The target is a ferritin family protein from an Omnitrophica bacterium.

Target sequence: MKFLSDSEVITVAMNLEEEGAKFYEEAAKISKNKETKDIFSRLKKEEDEHYKTFKELLETLPGADSKGYFDISEEISAYLNSLVDSGVFKNTPKAGIKQLGEAAALRIGVNAERDSILFYTQAHIASTNPQGREVLSRIIDIEKEHLVTLTNRLRIARKLF

Starting minibinder: NEEKTFAKIQTIYAKKKLYLAIFRYKVKKRKNGGKNAEELEKIIEILEIILKILTELEKILSQ

Predicted structure:
Amino acid sequence: MKFLSDSEVITVAMNLEEEGAKFYEEAAKISKNKETKDIFSRLKKEEDEHYKTFKELLETLPGADSKGYFDISEEISAYLNSLVDSGVFKNTPKAGIKQLGEAAALRIGVNAERDSILFYTQAHIASTNPQGREVLSRIIDIEKEHLVTLTNRLRIARKLF
Amino acid sequence: NEEKTFAKIQTIYAKKKLYLAIFRYKVKKRKNGGKNAEELEKIIEILEIILKILTELEKILSQ
């Protein structure tokens, strides 16, 4: 972590939280159980709050270089649209459909929360910015609560076999 | 539909893993003191291209 600036680290954190909120939004859509759906909806909102917290922290840090990056060409976009329209994802095997259920989304969530906790803990250990350390410590505690919540819900969902 | 939602979930998860992988390679490049810097930079560039492709796919799946 010391090999990257604080702003580079917090930018990664913002990206992880943004994708996390999207994940929980989509997971809520596929959940038929009300308690599980409510859990995913709450976690989505909390990830949105974490994104805002990291964004505010980023704005207080010494500037990191912003580099332009090439745009995805129109040809690549057209190719990806063709794959979606051709039904590549619509022909998912029935075994894959069974894996998509509520338990699969909970399992993916558990893995994602564990990965985030590992990253944020490494960032916390390496950070010398007191405000950044405080933010990371607080968010790590919340992410641990997410992990416990998801793990307990997964256990219940598997017993309903 | 459920197939599109499943594909979106998988794409989002892959993007989260890519952000972490790119980060680890950037650390490795800087920690390695310039050894293999050109090779590591090529790996980072490829992963960033894949990340952009997955972002475009997610956008299409959301239509």

All structures and binding changes here are computational predictions, not measurements.

## Candidate 1

The parent is the best design so far, initially the starting minibinder, and only an improved candidate replaces it. This candidate carries F23W and R30L in helix 1, and E45D and L57F in helix 2. Binder F23 rests on target M1, L4, V9, V12 and F119, R30 pairs with target E8, L57 touches target F89, and E45 has no steady partner.

The mutations yield a binder predicted to grip far less firmly than the parent. No reliable pose emerges. Crowding by tryptophan may contribute, but no mutation is isolated.

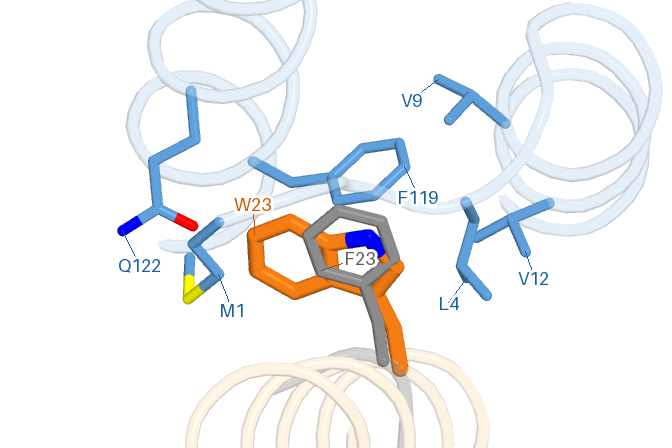
F23W near target V9, V12 and F119, with the old side chain gray, the new one orange and target residues blue. Only one of the repeated predictions is pictured each time, with dashes for its possible hydrogen bonds; the text follows the consensus of the predictions, so the two can differ.

## Candidate 2

The mutations are E2D, K31R, E56K and L61I. Binder E2 grazes target K32, and K31 touches target F3. In helix 2, E56 meets target I72 and L80 and hydrogen-bonds to S77, while L61 covers target V84 and F89.

The variant's predicted binding underperforms the parent's. Binder D2 gains a salt bridge to target K32 and R31 keeps its partner, but K56 and I61 disengage, which plausibly outweighs the gain.

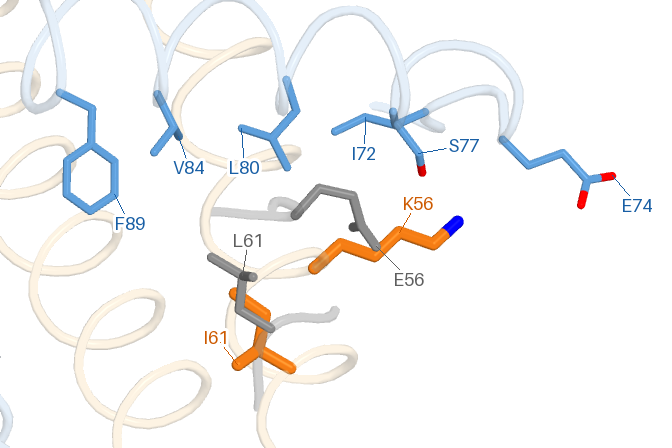
E56K and L61I with target I72, S77, L80, V84 and F89.

## Candidate 3

F6M, Q10F, Y19H and R24F all lie in helix 1. Of the old residues, only Y19 has steady partners, target N15 and E19.

Per the model, the set probably enhances recognition, and it becomes the parent. The pose shifts: binder M6 reaches target I30 and G101, F10 meets I108, F24 lies on S77, L80 and N81, and H19 retains N15. Nonpolar side chains at formerly idle positions likely bury more surface, though the credit is shared.

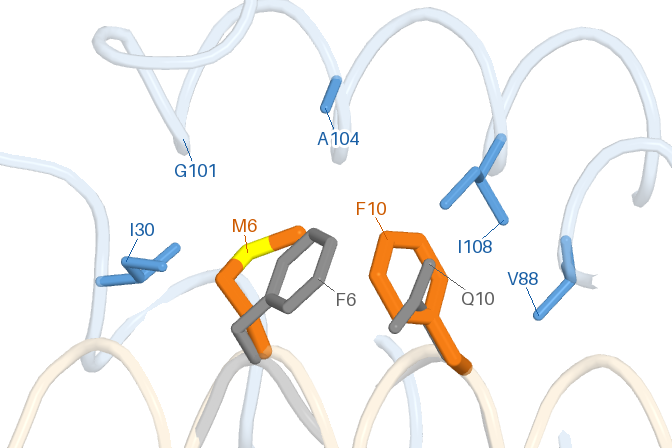
F6M and Q10F near target I30, G101 and I108, with the old binder laid onto the new pose.

## Candidate 4

Next come K16F, Y25S, K31F and E58N. Binder K16 lies against target L16 and E19 and hydrogen-bonds to S116. Binder K31 and E58 form salt bridges with target D71 and K22 respectively, while Y25 has no steady partner.

Introducing these mutations is predicted to lower binding sharply. The model finds no dependable pose. Phenylalanine cannot supply either lysine's polar bonds and asparagine lacks glutamate's charge, so the losses may add up.

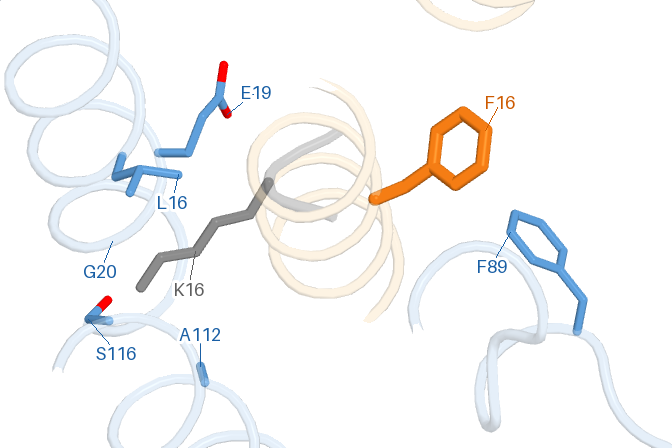
K16F, laid onto the parent's pose, near target L16, E19 and S116.

## Candidate 5

M6L, F10L, K17H and F24R alter helix 1. On the target, binder M6 touches I30 and G101, F10 touches I108, K17 touches L83, and F24 covers S77, L80 and N81.

The result is a binder expected to grip far less firmly than the parent. Its placement is unresolved. Shrinking F10 and restoring a charge at position 24 may undo the recently gained nonpolar packing.

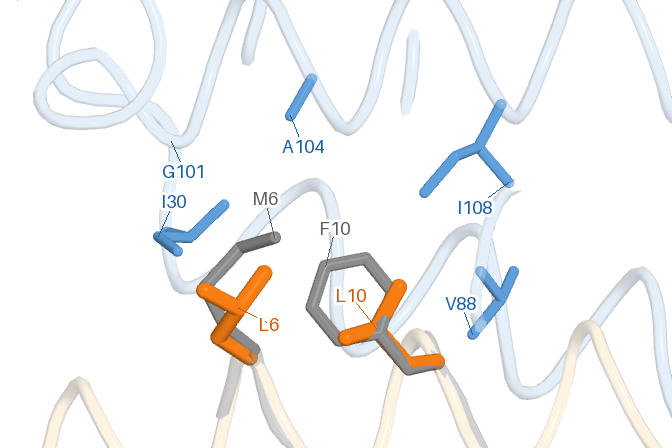
F10L and M6L, laid onto the parent's pose, near target I30, G101 and I108.

## Candidate 6

T5S accompanies K16Y. Binder T5 sits on target E26 and I30, and K16 spans target L16, E19 and S116.

The variant's computed binding parallels the parent's, so neither mutation is kept. Binder Y16 adds packing on target A112 and D115 and hydrogen-bonds to the A112 and S116 backbone as well as the S116 side chain. Binder S5, lacking threonine's methyl group, only brushes its partners. A gain and a loss may be cancelling.

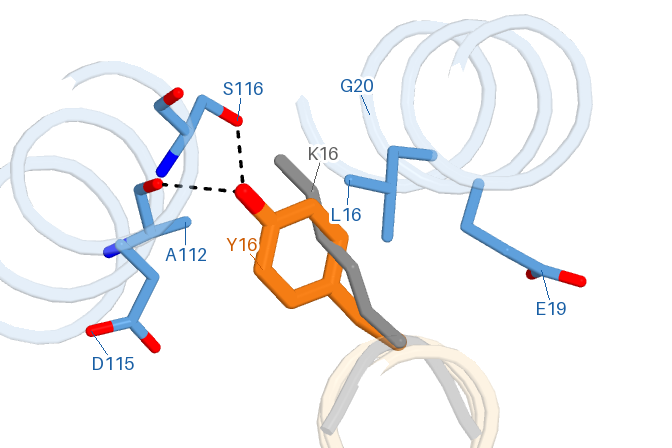
K16Y with target L16, E19, A112, D115 and S116.

## Candidate 7

The mutations are E2Y and F23L. Binder E2 touches target I30, while binder F23 nestles among target L4, V9, V12, F70, I72 and F119.

Per the model, the pair probably impairs recognition. Binder Y2 adds a hydrogen bond to the target's G101 backbone, but L23 reaches only target L4, V12 and F119. Leucine seems to cover this hydrophobic patch less well than a ring does.

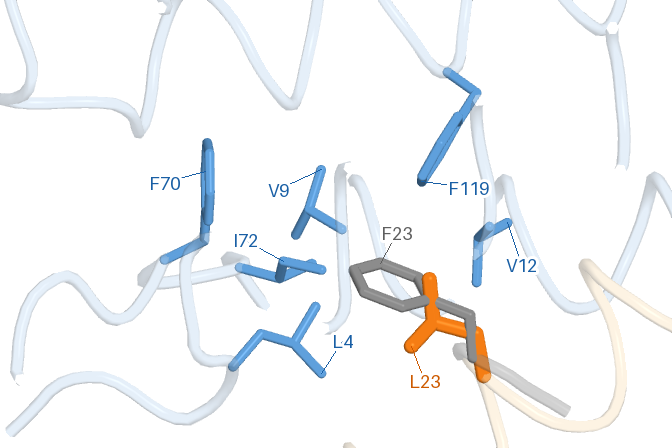
F23L among target L4, V9, V12, F70, I72 and F119.

## Candidate 8

Y13S and A14I change neighbors in helix 1. Binder Y13 rests on target I108 and A112, and A14 on target F89.

Introducing both should leave predicted binding about level, and the parent stays. Binder S13 just grazes target I108 and I14 has no steady partner, while binder K17 gains a salt bridge to target D115. Either the old contacts matter little or adjustments nearby compensate.

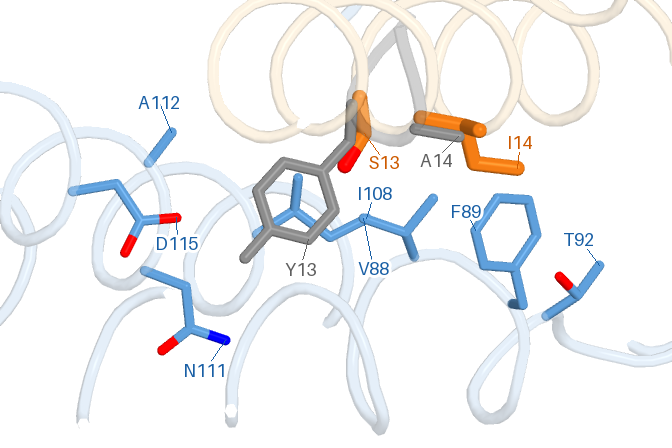
Y13S and A14I near target F89, I108 and A112.

## Candidate 9

This candidate combines K17N, L20R, F23P and K31M. Binder K17 touches target L83, L20 lies on target L16, L83 and F119, and F23 fills the patch around target V12. Binder K31 pairs with target D71.

These yield a binder predicted to hold far more weakly than the parent. No credible pose remains. Arginine brings charge into a hydrophobic site, and proline both removes a ring and disrupts helical hydrogen bonding. Either could be responsible.

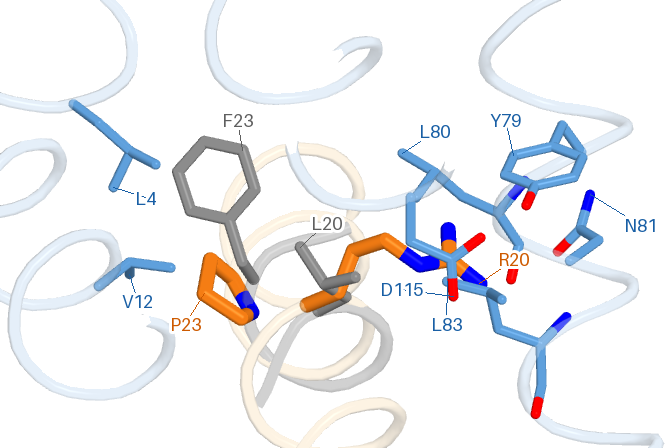
F23P and L20R, laid onto the parent's pose, near target L4, V12 and L83.

## Candidate 10

Here K15R accompanies K16Y. Binder K15 forms a salt bridge with target E19, close to the like-charged target K22, and K16 contacts target L16, E19 and S116.

The variant's predicted binding outperforms the parent's, and both mutations are carried forward. Binder R15 preserves the salt bridge. Y16 packs on target L16, E19 and A112 and hydrogen-bonds to the A112 backbone and to S116. Tyrosine likely suits this site by offering both a ring and a hydroxyl. Since K16Y was neutral alongside T5S, keeping T5 or adding R15 probably matters too.

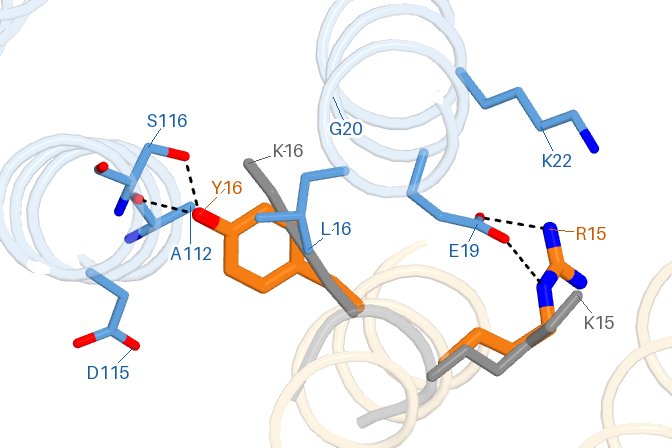
K16Y and K15R with target L16, E19, K22, A112 and S116.

## Candidate 11

The mutations are A14I, F24Q, Y25N and E58P. Binder F24 now covers target L80, N81 and V84. Y25 and E58 merely skim target V84 and K22 respectively, and A14 has no steady partner.

Per the model, the set probably impairs recognition severely. The complex has no trustworthy pose. A14I was tolerated earlier, so likelier causes are polar glutamine replacing the ring and proline distorting helix 2.

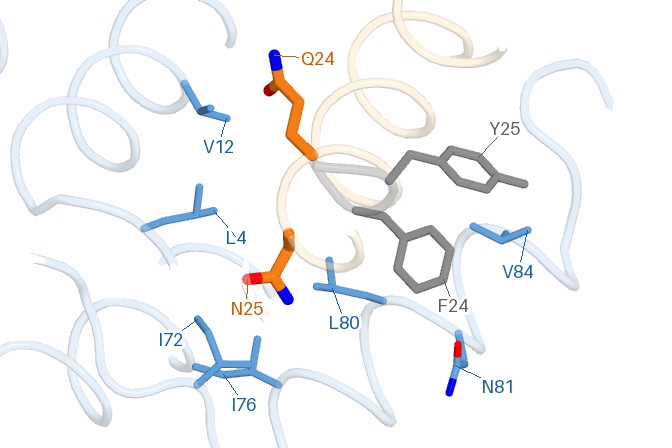
F24Q and Y25N, laid onto the parent's pose, near target L80, N81 and V84.

## Candidate 12

I12P, Y13K, K17I and K31Q fall in helix 1. On the target, binder I12 meets E19, K22 and F23, Y13 meets I108, K17 meets V88, and K31 touches F3 and hydrogen-bonds to S77.

Introducing them is expected to lower binding greatly. The model cannot place the binder with confidence. Proline within the main binding helix is the leading suspect, though it is not tested alone.

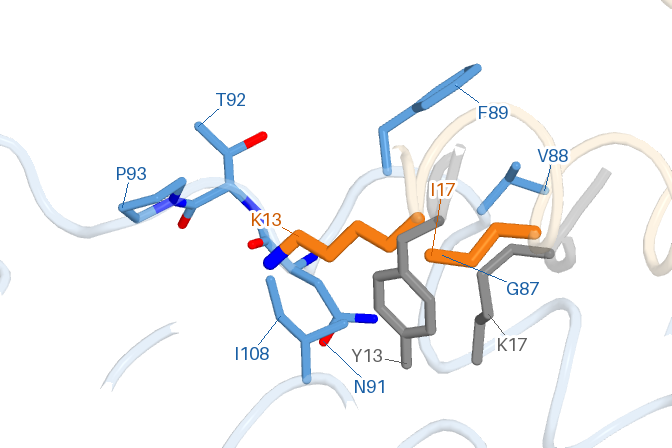
K17I and Y13K, laid onto the parent's pose, near target V88 and I108.

## Candidate 13

This candidate carries E2D, T5I, F23Y and R30Q. Binder E2 skims target G101, T5 touches target E26 and I30, and F23 occupies its hydrophobic patch. Binder R30 bonds to the target's F3 backbone and pairs with E8.

They yield a binder predicted to grip about as firmly as the parent, which is retained. In a shifted pose, binder Y23 keeps target L4, V12 and F119, and Q30 only packs on F3. Binder D2 gains target I30 and K98, and I5 adds target K29, perhaps offsetting the lost bonds. Y23 has the same partners as the earlier L23, so contacts alone do not explain the different outcomes.

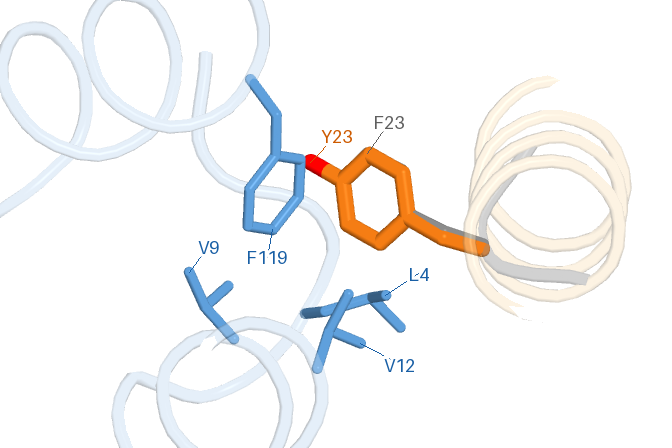
F23Y near target L4, V9, V12 and F119, with the old binder laid onto the new pose.

## Candidate 14

The mutations are L18F, F24S, V27I and L54Y. Binder F24 lies on target L80, N81 and V84, and V27 on target L4, I72 and L80. L18 and L54 have no steady partners.

The variant's modelled binding falls far below the parent's. Binder F18 finds target F89 and Y54 stays idle, but S24 keeps only target L80 and I27 only L4. Serine is probably too small and polar here, and isoleucine may fit less well than valine.

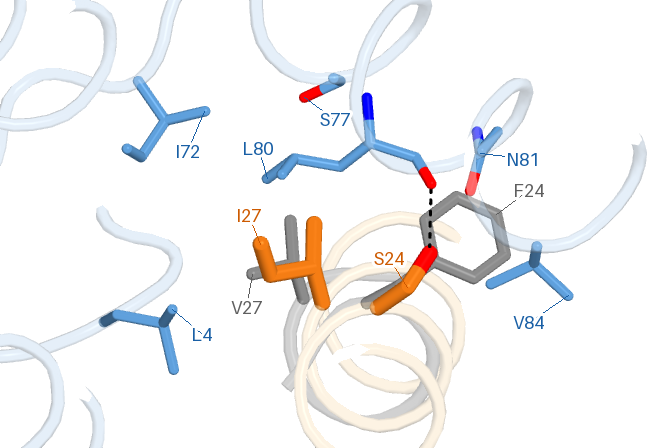
V27I and F24S with target L4, I72, L80, N81 and V84.

## Candidate 15

Y16L is paired with L18F. Binder Y16 packs on target L16, E19 and A112 and hydrogen-bonds to A112 and S116, while L18 has no steady partner.

Per the model, the pair probably impairs recognition. The pose shifts and binder F18 meets target Y79 and L83, but the leucine at position 16 retains only packing on target L16 and E19. Losing the hydroxyl's bonds is a likely cost.

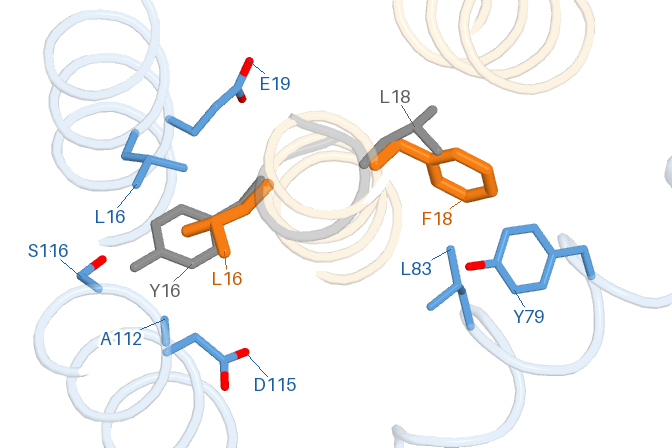
Y16L and L18F near target L16, Y79, L83 and S116, with the old binder laid onto the new pose.

## Candidate 16

The mutations are A21Y and F24I. Binder A21 brushes target V88, and F24 covers target L80, N81 and V84.

Introducing them is predicted to lower binding markedly. The pose moves, binder Y21 meets target S82, and I24 loses steady contact. Hydrophobicity alone may not suffice at position 24, or the bulky tyrosine may displace the helix.

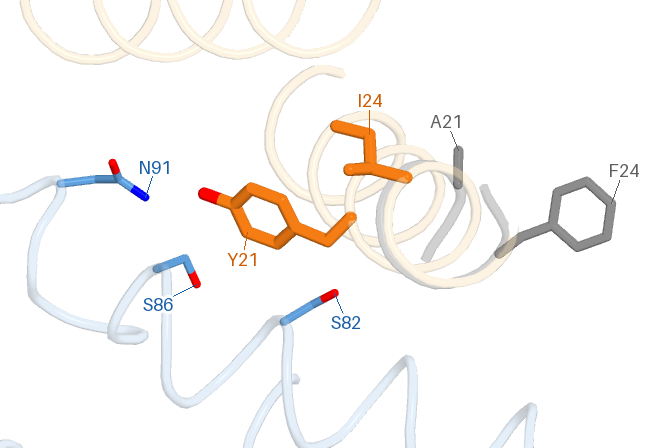
F24I and A21Y with target S82, S86 and N91, with the old binder laid onto the new pose.

## What the predictions favor

The best design is candidate 10, carrying F6M, Q10F, K15R, K16Y, Y19H and R24F. Its interface is confidently modelled, and its predicted binding far exceeds the starting design's.

Final sequence: NEEKTMAKIFTIYARYKLHLAIFFYKVKKRKNGGKNAEELEKIIEILEIILKILTELEKILSQ

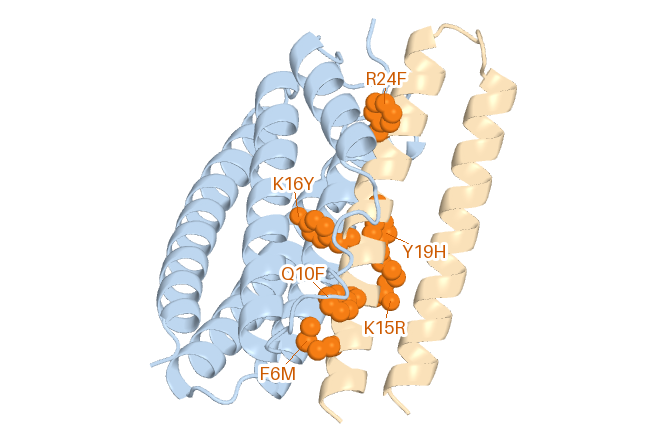
The final complex, with the target pale blue, the binder pale orange and side chains that differ from the start as orange spheres.

Helix 1 carries the interface. The predictions favor nonpolar side chains along it: binder M6 against target I30, F10 against P93 and I108, I12 against F23, L20 against L16, L83 and F119, and V27 against L4, I72 and L80. Binder position 23 prefers an aromatic ring over target V12 and F119. Position 24 appears to want phenylalanine over target L80 and V84, since every candidate replacing it fares far worse, although always with other mutations.

Among polar contacts, the model favors tyrosine at binder position 16, bonding to target A112 and S116, and retains positive charges at 8 and 15 opposite target E26 and E19. Binder Y13 and R30 appear more negotiable.

The predictions argue against proline in either helix, charged or small polar residues at binder positions 20 and 24, and giving up established packing or hydrogen bonds for a new peripheral contact.